# Fitting an antibody to a PsiF repeat from Burkholderia

How does an antibody grip a surface that mixes charged side chains, greasy leucines and exposed backbone? This site on the PsiF repeat from Burkholderia presents all three. Burying a charged or polar group costs it the company of water, so a binder must offer a partner in return while also fitting the nonpolar parts.

Target sequence: MTIVTRNACRLIRLAVVAGFASLAAAPAAHAAKISQEGRCSIKENAPADPCKADRGLSATGVSPGKSHDACTAAKKLARENLEGLVSNKKCMAYTDCSKPCKVIESQ

Starting antibody Fv: VH: DVQLVESGGGLVQPGGSRKLSCSASGFTFSDYWMHWVRQAPEKGLEWVAYIRKSSSYIYYADTVKGRFTISRDDPKNTLFLQMTSLRSEDTAMYYCVRPDGDYSALPLAFWGQGTTLTVSS VL: DIVMTQATSSVPVTPGESVSISCRSSKSLLYNNRITLLYWFLQRPGQSPQLLIYRASNRYSGVPDRFSGSGSGTAFTLTISRLEAEDVGVYYCMQTLQPPFTFGAGTKLELK

Predicted complex (target, then binder):
Amino acid sequence: MTIVTRNACRLIRLAVVAGFASLAAAPAAHAAKISQEGRCSIKENAPADPCKADRGLSATGVSPGKSHDACTAAKKLARENLEGLVSNKKCMAYTDCSKPCKVIESQ
Amino acid sequence: DVQLVESGGGLVQPGGSRKLSCSASGFTFSDYWMHWVRQAPEKGLEWVAYIRKSSSYIYYADTVKGRFTISRDDPKNTLFLQMTSLRSEDTAMYYCVRPDGDYSALPLAFWGQGTTLTVSS
Amino acid sequence: DIVMTQATSSVPVTPGESVSISCRSSKSLLYNNRITLLYWFLQRPGQSPQLLIYRASNRYSGVPDRFSGSGSGTAFTLTISRLEAEDVGVYYCMQTLQPPFTFGAGTKLELK
């Protein structure tokens, strides 16, 4: 009978249009996110006492932006993260953060 | 002796505000990352927030983000937790926590006795 | 967020026995292929939590050698040999791999 088919078509028409328009509008948030990743590590030549367990241990930090200031902030965060990981805080005297920052792009 | 003494709890109505304090002594407060951890009655532990040295980095649990503010006054050896828009689920014992300075990996070794916040609906 | 699961909520115990408490994480807690960022705490009745084990297997200063931690990746065990009456309370595991830091729900040891 004709009643059922007409109501179903109206419901499908409205739901499909609203759903697709909502998804198509999402591209406005397409701006690329640029971040810098800094890395700090405990030098391999750190004294064995007390730093044997910490030699070569590394940490990273991430800061938004592509400027030198963003890289500096990322390395500062990397150093602080490394401080939370070493077995002995005295080993932080042997930190090397000299590697260039890695540029990270995300959607 | 390391001492951490929390204060400022008590009874508050939903939607209200409260500022907790933690008075620290026996160590150089400015050298340490500091944490808040809470425990609802008859429940487990929930980490709330931490603040690094010089307030260089702050992180909040999702359950409190936007409503709670952690801060520190290093000259006064005091940690704070400013709480707003309080809910019944914020009812808990609140602990001030300090990591051990000689160990790494954020070992939460020193806990205060806690202060109780009750949000009565 | 990393979910920490302690499947057993309560264990009745007798002094002198050995007891194991399990903890699982929703994500590997191994950092840099070197460090497992898993911790164990004991909360005795009426007391603040006490750190027992850091980095999965290291006893914190002053913790008796009857406490030992093991495991890596996503599965961890705290073992208490020759349990003493003062070891009753609630045991929590915790991860610090990434914020928000998270605890397991706790496992209560209580005397039979």

All structures and effects on binding described here are computer predictions, not experimental measurements.

Antibody residues carry the prefix H: (heavy chain) or L: (light chain), and target residues carry none. Numbering is sequential along each chain. Each variant is made from the running best, initially the starting design, and its mutations are carried forward only if it ranks higher.

## The heavy-chain loops and CDR-L2

The first variant changes H:glycine 101 to threonine and L:tyrosine 60 to phenylalanine, and ranks far worse. H:Gly101, in CDR-H3, only grazes Lys89, while L:Tyr60, in CDR-L2, has no stable contact. The variant has no reliable predicted pose. A branched side chain may strain the loop, but such sparse contacts do not explain the loss.

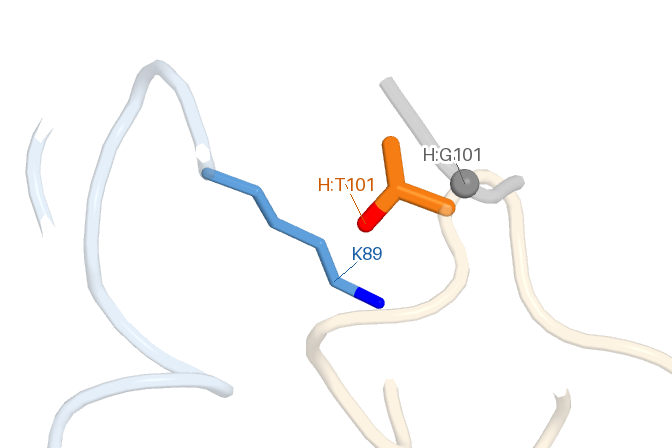
H:glycine 101 to threonine near Lys89, overlaid on the earlier pose, with the old side chain gray, the new one orange and target residues blue. These views use one predicted model apiece and draw its polar contacts as dashes; some don't hold up in repeat predictions, and the text doesn't count them.

Changing H:tyrosine 57 to methionine and L:arginine 55 to glutamate also scores below the running best. H:Tyr57, in CDR-H2, rests against Leu77, and L:Arg55 hydrogen-bonds to the Leu85 backbone while leaning on Ser87. Methionine lacks the flat ring, and glutamate cannot donate a hydrogen bond. Either could matter, though the new pose is too uncertain to tell.

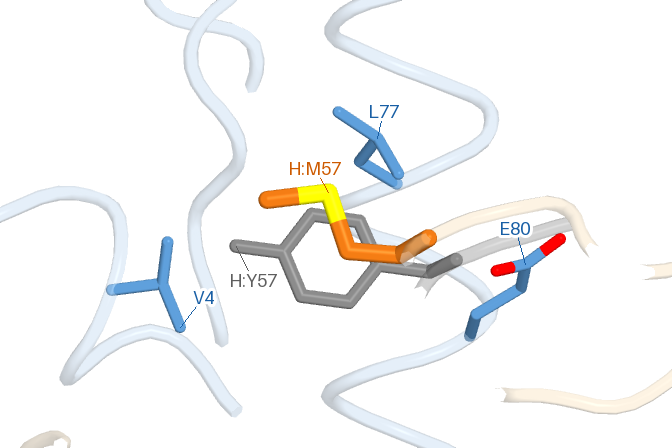
H:tyrosine 57 to methionine, with Leu77 and Glu80.

With H:glycine 101 to asparagine and H:alanine 105 to proline, the design ranks much lower. The original residues only brush Lys89 and Gly84, respectively, and the variant cannot be placed with confidence. Replacing glycine and introducing proline both restrict the backbone, so CDR-H3 may lose a shape it needs.

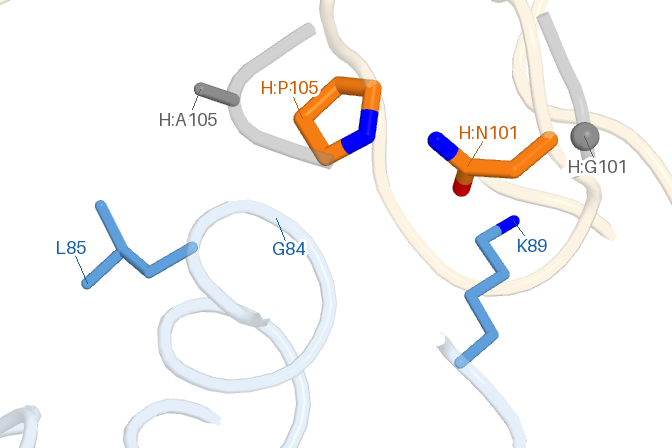
H:alanine 105 to proline and H:glycine 101 to asparagine, overlaid on the earlier pose near Gly84, Leu85 and Lys89.

## The leucine patch and its surroundings

A variant pairing H:leucine 106 to phenylalanine with L:arginine 34 to tyrosine scores far below the running best. H:Leu106 hardly reaches Gly84, but L:Arg34, in CDR-L1, lies against Leu57 and hydrogen-bonds to the backbone of Ala53 and Arg55. Arginine's branched tip can serve several carbonyls at once, which a tyrosine hydroxyl cannot. That is a plausible loss, although no dependable pose emerges to confirm it.

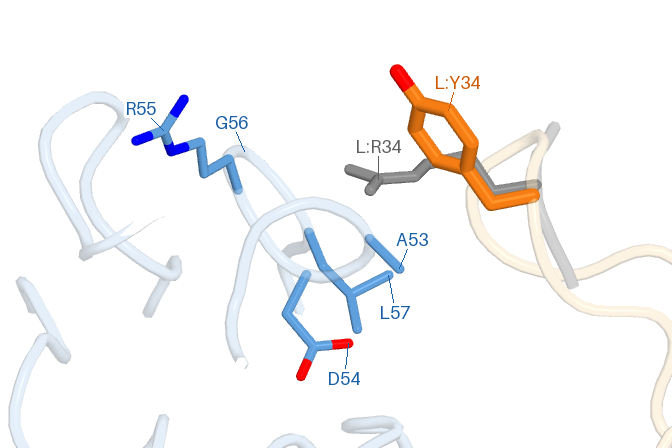
L:arginine 34 to tyrosine, overlaid on the earlier pose beside Ala53, Arg55 and Leu57.

Next come L:isoleucine 35 to alanine and L:leucine 37 to glycine, which together rank far worse. L:Ile35 covers Leu57 and Leu85, and L:Leu37 also meets Leu85. Trimming both removes much of the nonpolar surface facing these leucines, which probably explains why the model finds no convincing complex.

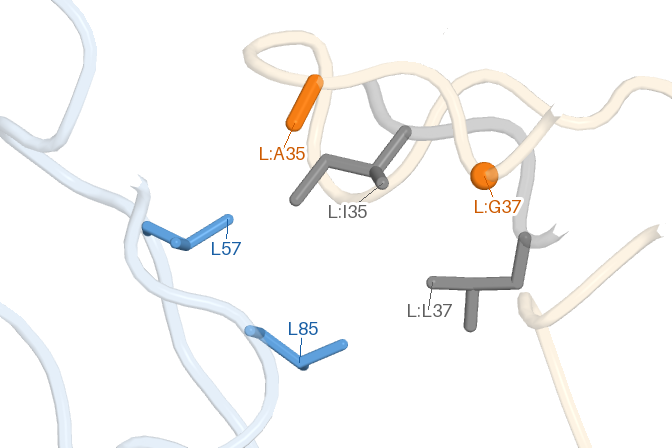
L:isoleucine 35 to alanine and L:leucine 37 to glycine, with Leu57 and Leu85.

The combination of H:tryptophan 33 to arginine, H:arginine 52 to tyrosine and L:tyrosine 31 to leucine ranks far lower. H:Trp33 lies over Glu80 and Gly84. H:Arg52 forms a salt bridge with Glu80 and a hydrogen bond with Asn81. L:Tyr31 touches Leu85 and bonds to the Ser58 backbone. A broad ring, a charge partner and a hydroxyl leave their positions together, and with the pose unresolved, their costs cannot be separated.

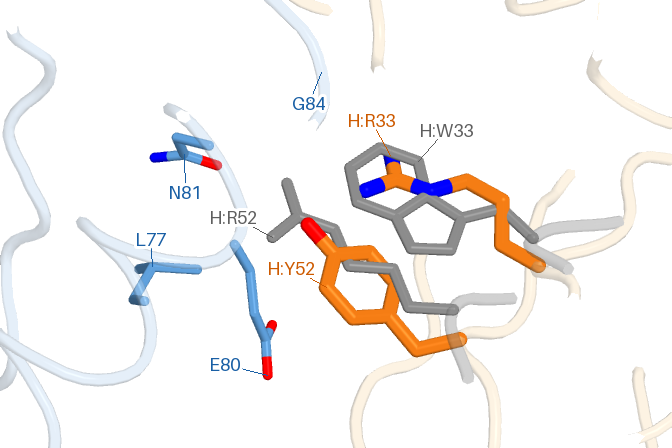
H:arginine 52 to tyrosine and H:tryptophan 33 to arginine, overlaid on the earlier pose near Glu80, Asn81 and Gly84.

## CDR-H3 and the stretch from Glu83 to Lys89

Introducing H:tyrosine 103 to phenylalanine, H:serine 104 to threonine and L:asparagine 32 to aspartate gives a variant that ranks better. The pose shifts, and H:Phe103 settles against Ser87, which the tyrosine only skimmed. H:Thr104 packs against Glu83, giving up the serine's contact with Leu85 and Val86 and its bond to the Val86 backbone. L:Asp32, like the asparagine, stays at the fringe of Gly56 to Ser58. Slightly less polar side chains may seat CDR-H3 more snugly, though no single mutation can take the credit. All three enter the running best.

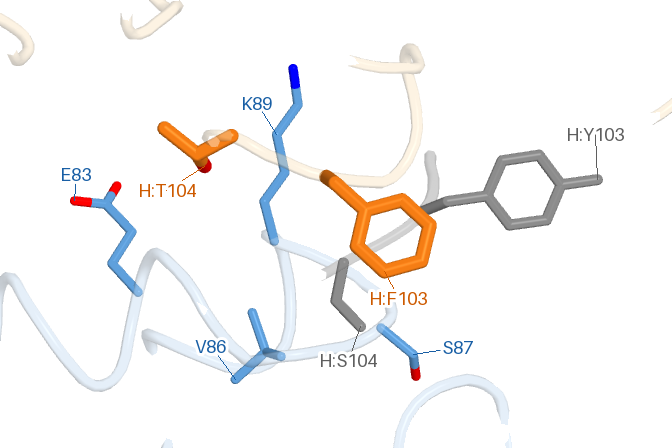
H:serine 104 to threonine and H:tyrosine 103 to phenylalanine near Glu83, Val86 and Ser87, with the old binder overlaid on the new pose.

On this background, H:glycine 101 to alanine with L:arginine 55 to leucine ranks much worse, and the pose becomes uncertain. The glycine has only a glancing contact with Lys89, whereas the arginine still bonds to the Leu85 backbone. A leucine side chain cannot replace that bond, although an effect of alanine on the loop is also possible.

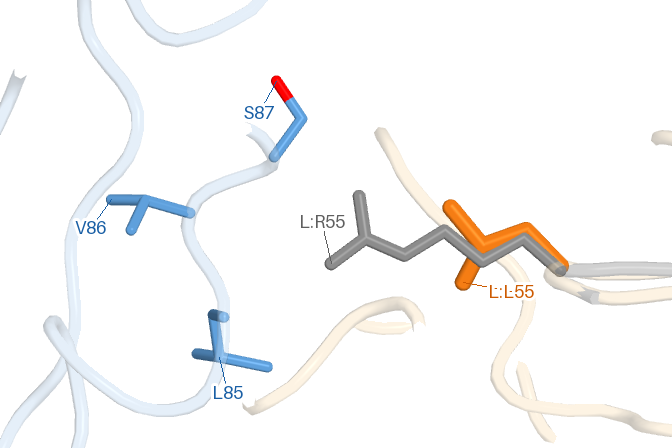
L:arginine 55 to leucine, overlaid on the earlier pose beside Leu85, Val86 and Ser87.

When H:aspartate 102 to lysine accompanies L:tyrosine 60 to phenylalanine, the variant scores far below the running best. H:Asp102 pairs backbone to backbone with Lys89, and L:Tyr60 still has no lasting contact. Lysine could keep the backbone bond in principle, but its charge may be unwelcome near Lys89. No trustworthy pose is available to check this, and the light-chain mutation has now featured in two large drops.

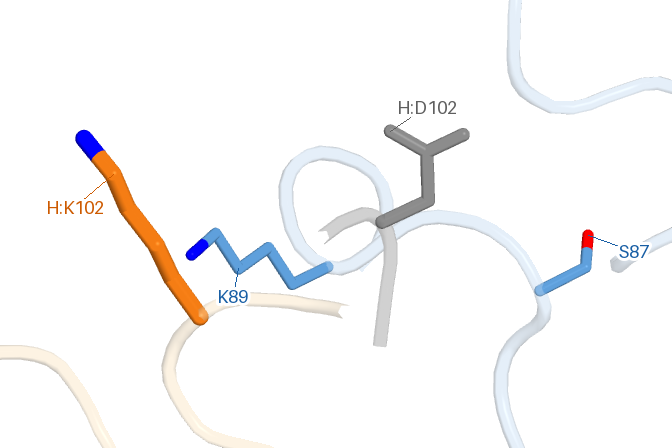
H:aspartate 102 to lysine, overlaid on the earlier pose near Ser87 and Lys89.

Mutating H:glycine 101 to arginine and H:phenylalanine 103 to leucine ranks lower. In a shifted pose, the backbone of H:Arg101 gains a hydrogen bond to Lys89, H:Thr104 adds packing against Gly84 and Val86, and L:Arg34 reaches Gly56. However, H:Leu103 only grazes Ser87, where the ring sat firmly, and L:Arg34 loses its bond to Ala53. These losses may outweigh the new contacts.

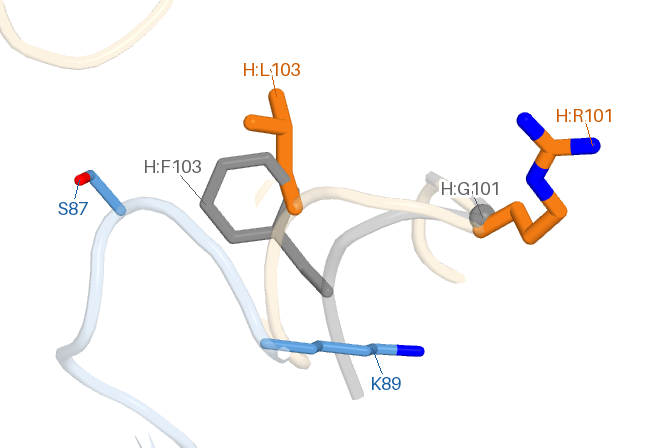
H:phenylalanine 103 to leucine and H:glycine 101 to arginine near Ser87 and Lys89, with the old binder overlaid on the new pose.

## CDR-L1 and the Lys89 edge

The next variant reverses two mutations, with H:phenylalanine 103 to tyrosine and L:aspartate 32 to asparagine, and adds L:arginine 34 to threonine. It ranks worse. As the pose moves, H:Tyr103 loses hold of Ser87, and L:Asn32 remains peripheral, now near Arg39 and Ser58. L:Thr34 merely brushes Leu57 and appears too short for the arginine's bonds to the backbone of Ala53, Arg55 and Gly56.

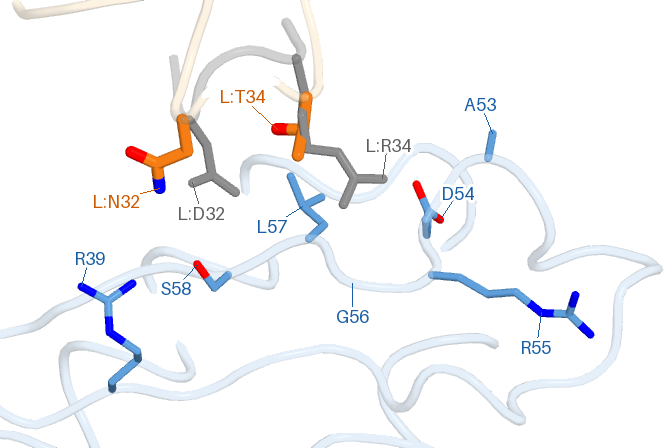
L:arginine 34 to threonine and L:aspartate 32 to asparagine, with Arg39 and the segment from Ala53 to Ser58.

Exchanging H:lysine 53 to phenylalanine and L:tyrosine 31 to methionine puts the rank far lower and leaves no credible pose. H:Lys53 forms a salt bridge with Glu83, while L:Tyr31 spans Leu57, Ser58 and Leu85 and bonds to the Ser58 backbone. Both replacements can pack, but neither offers the charge or hydroxyl that these polar partners seem to need.

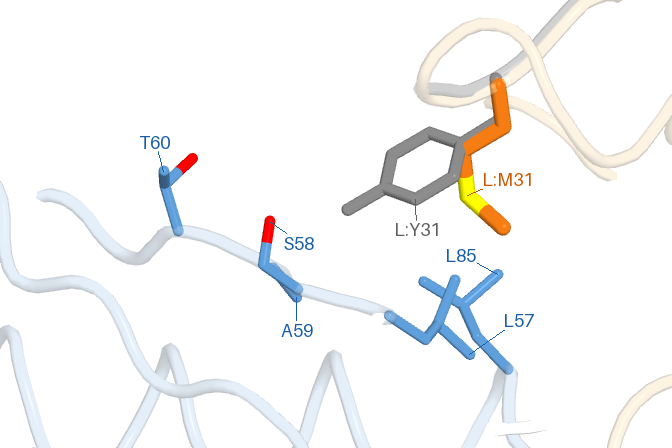
L:tyrosine 31 to methionine, overlaid on the earlier pose near Leu57, Ser58 and Leu85.

With H:tyrosine 32 to leucine and H:glycine 101 to glutamate, the variant scores above the running best. H:Leu32, in CDR-H1, grazes Lys89 as the tyrosine did. The pose shifts, and H:Glu101 hydrogen-bonds to Lys89 through its own backbone. Arginine made that bond too, in a lower-ranking variant, so the bond alone is not enough. Negative charge may suit the nearby lysine, although no salt bridge appears. Both mutations are carried forward.

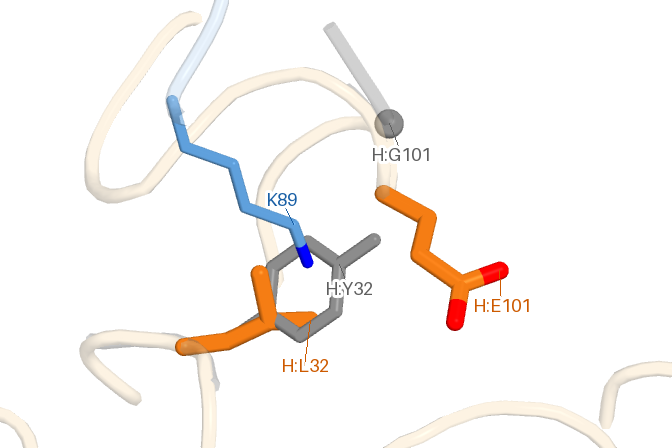
H:glycine 101 to glutamate and H:tyrosine 32 to leucine near Lys89, with the old binder overlaid on the new pose.

A variant combining H:leucine 32 to methionine, H:glutamate 101 to phenylalanine and L:arginine 55 to glycine ranks far worse, with no well-defined pose. Beforehand, H:Leu32 scarcely meets Lys89, H:Glu101 holds its backbone bond, and L:Arg55 has no steady contact. The contacts leave the size of the drop unexplained, but a bulky ring or a flexible glycine could disturb the loops.

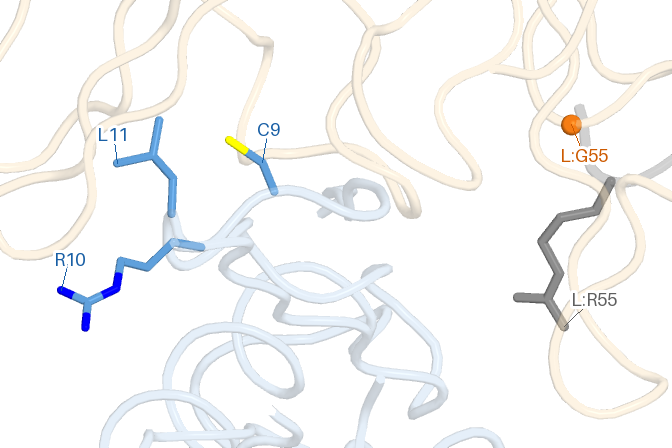
L:arginine 55 to glycine, with Cys9, Arg10 and Leu11.

Together, H:phenylalanine 103 to threonine and L:tyrosine 31 to asparagine score well below the running best, by a large margin. H:Thr103 trades packing against Ser87 for a bond to its backbone. L:Asn31 barely reaches Leu85 and loses the tyrosine's hold on Leu57 and Ser58. In the shifted pose, L:Asn33 takes over those two contacts and H:Thr104 bonds to the Gly84 backbone, but L:Arg34 lets go of Arg55. New hydrogen bonds apparently do not make up for the two rings.

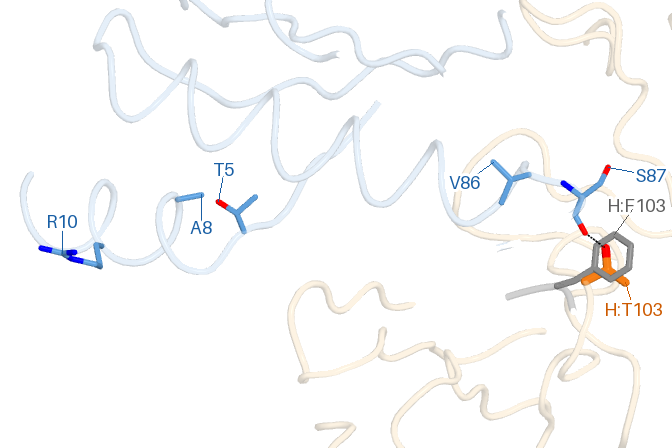
H:phenylalanine 103 to threonine, with Val86 and Ser87.

## The flanks of CDR-H3 and the charged contacts

Changing H:aspartate 100 to serine and H:leucine 106 to tryptophan ranks higher. Neither original residue has a stable target contact. The serine has none either, and the tryptophan only skims Gly84. The pose adjusts so that H:Asp102 packs against Asn88, while H:Glu101 loses its bond to Lys89. The benefit may be indirect, through the shape of CDR-H3, since the contacts explain little. Both mutations join the running best.

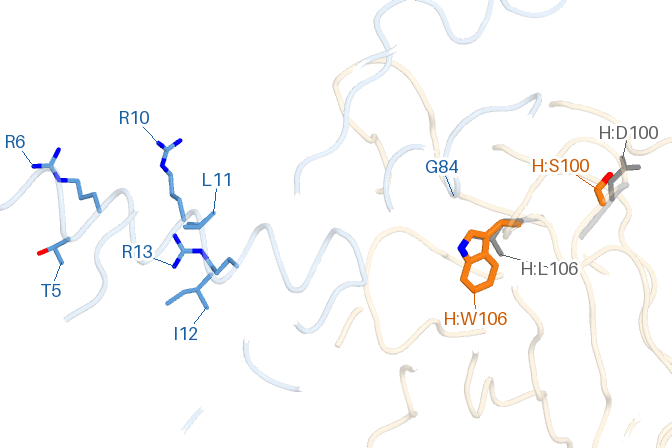
H:leucine 106 to tryptophan and H:aspartate 100 to serine, with Gly84, Arg10 and Leu11 among the residues drawn.

The pair H:lysine 53 to glutamate and H:serine 56 to glycine ranks far lower. The salt bridge with Glu83 gives way to two negative charges close together, which probably repel, and glycine removes the serine's hydrogen bond to Glu80. In the altered pose H:Arg52 gains packing against Glu80, but H:Asp102 leaves Asn88.

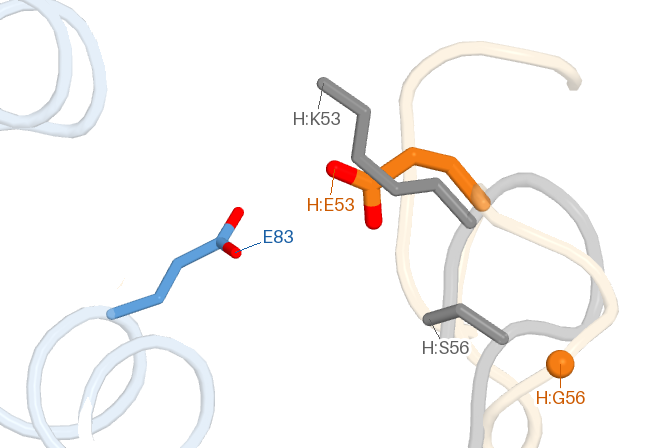
H:lysine 53 to glutamate and H:serine 56 to glycine, with Glu83 and the old binder overlaid on the new pose.

A variant with H:aspartate 102 to threonine, H:phenylalanine 103 to tyrosine and L:arginine 34 to aspartate scores far below the running best. H:Thr102 keeps the backbone pairing with Lys89 but loses Asn88, and H:Tyr103 preserves the packing against Val86 and Ser87. L:Asp34 abandons Ala53, Arg55 and Leu57, as expected of a short acid facing carbonyl oxygens, and is the likeliest cause. The pose shifts, giving L:Asp32 a salt bridge with Arg39 but breaking the bond from H:Ser56 to Glu80.

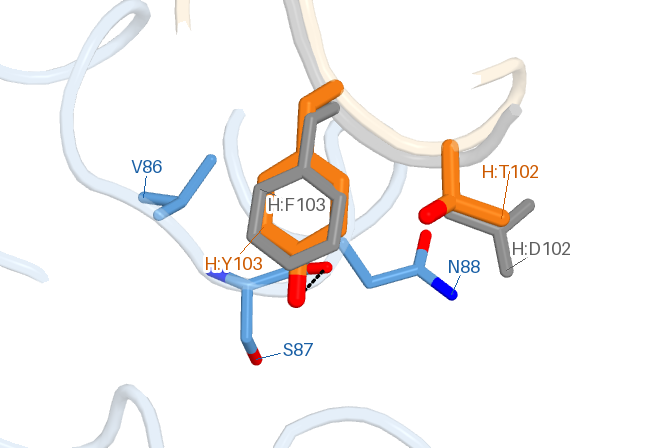
H:aspartate 102 to threonine and H:phenylalanine 103 to tyrosine, with Val86, Ser87 and Asn88.

## The assembled interface

The best design overall carries H:Leu32, H:Ser100, H:Glu101, H:Phe103, H:Thr104, H:Trp106 and L:Asp32. It ranks far better than the start, and its interface is predicted with confidence.

Final sequence: VH: DVQLVESGGGLVQPGGSRKLSCSASGFTFSDLWMHWVRQAPEKGLEWVAYIRKSSSYIYYADTVKGRFTISRDDPKNTLFLQMTSLRSEDTAMYYCVRPSEDFTAWPLAFWGQGTTLTVSS VL: DIVMTQATSSVPVTPGESVSISCRSSKSLLYDNRITLLYWFLQRPGQSPQLLIYRASNRYSGVPDRFSGSGSGTAFTLTISRLEAEDVGVYYCMQTLQPPFTFGAGTKLELK

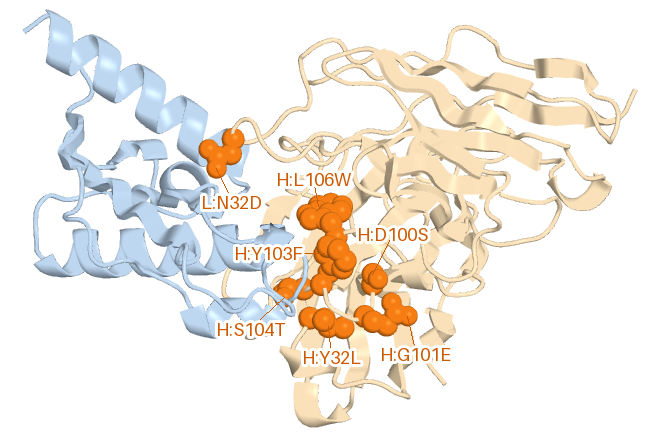
The final complex, with the target pale blue, the binder pale orange and side chains that differ from the start as orange spheres.

Because the mutations always come in groups, the preference at any one position is an inference. At the acidic helix, the predictions favor positive charges and hydrogen-bond donors: H:Arg52 for Glu80 and Asn81, H:Lys53 for Glu83, and H:Ser56 for Glu80. H:Trp33 and H:Ala105 cover Gly84.

Around Leu57 and Leu85, they favor substantial nonpolar side chains combined with donors for the exposed backbone. L:Tyr31 supplies both, L:Ile35 adds packing, L:Arg34 reaches the backbone of Ala53 and Arg55, and L:Arg55 reaches that of Leu85.

Along CDR-H3, they favor an aromatic ring at H:103 against Val86 and Ser87, threonine at H:104 against Glu83, and acidic residues at H:101 and H:102 near Lys89, with the backbone of H:102 making the bond.

The predictions argue against an acid facing Glu83, against replacing the light-chain arginines with side chains that lack their reach and donors, and against shrinking the residues that cover the leucines.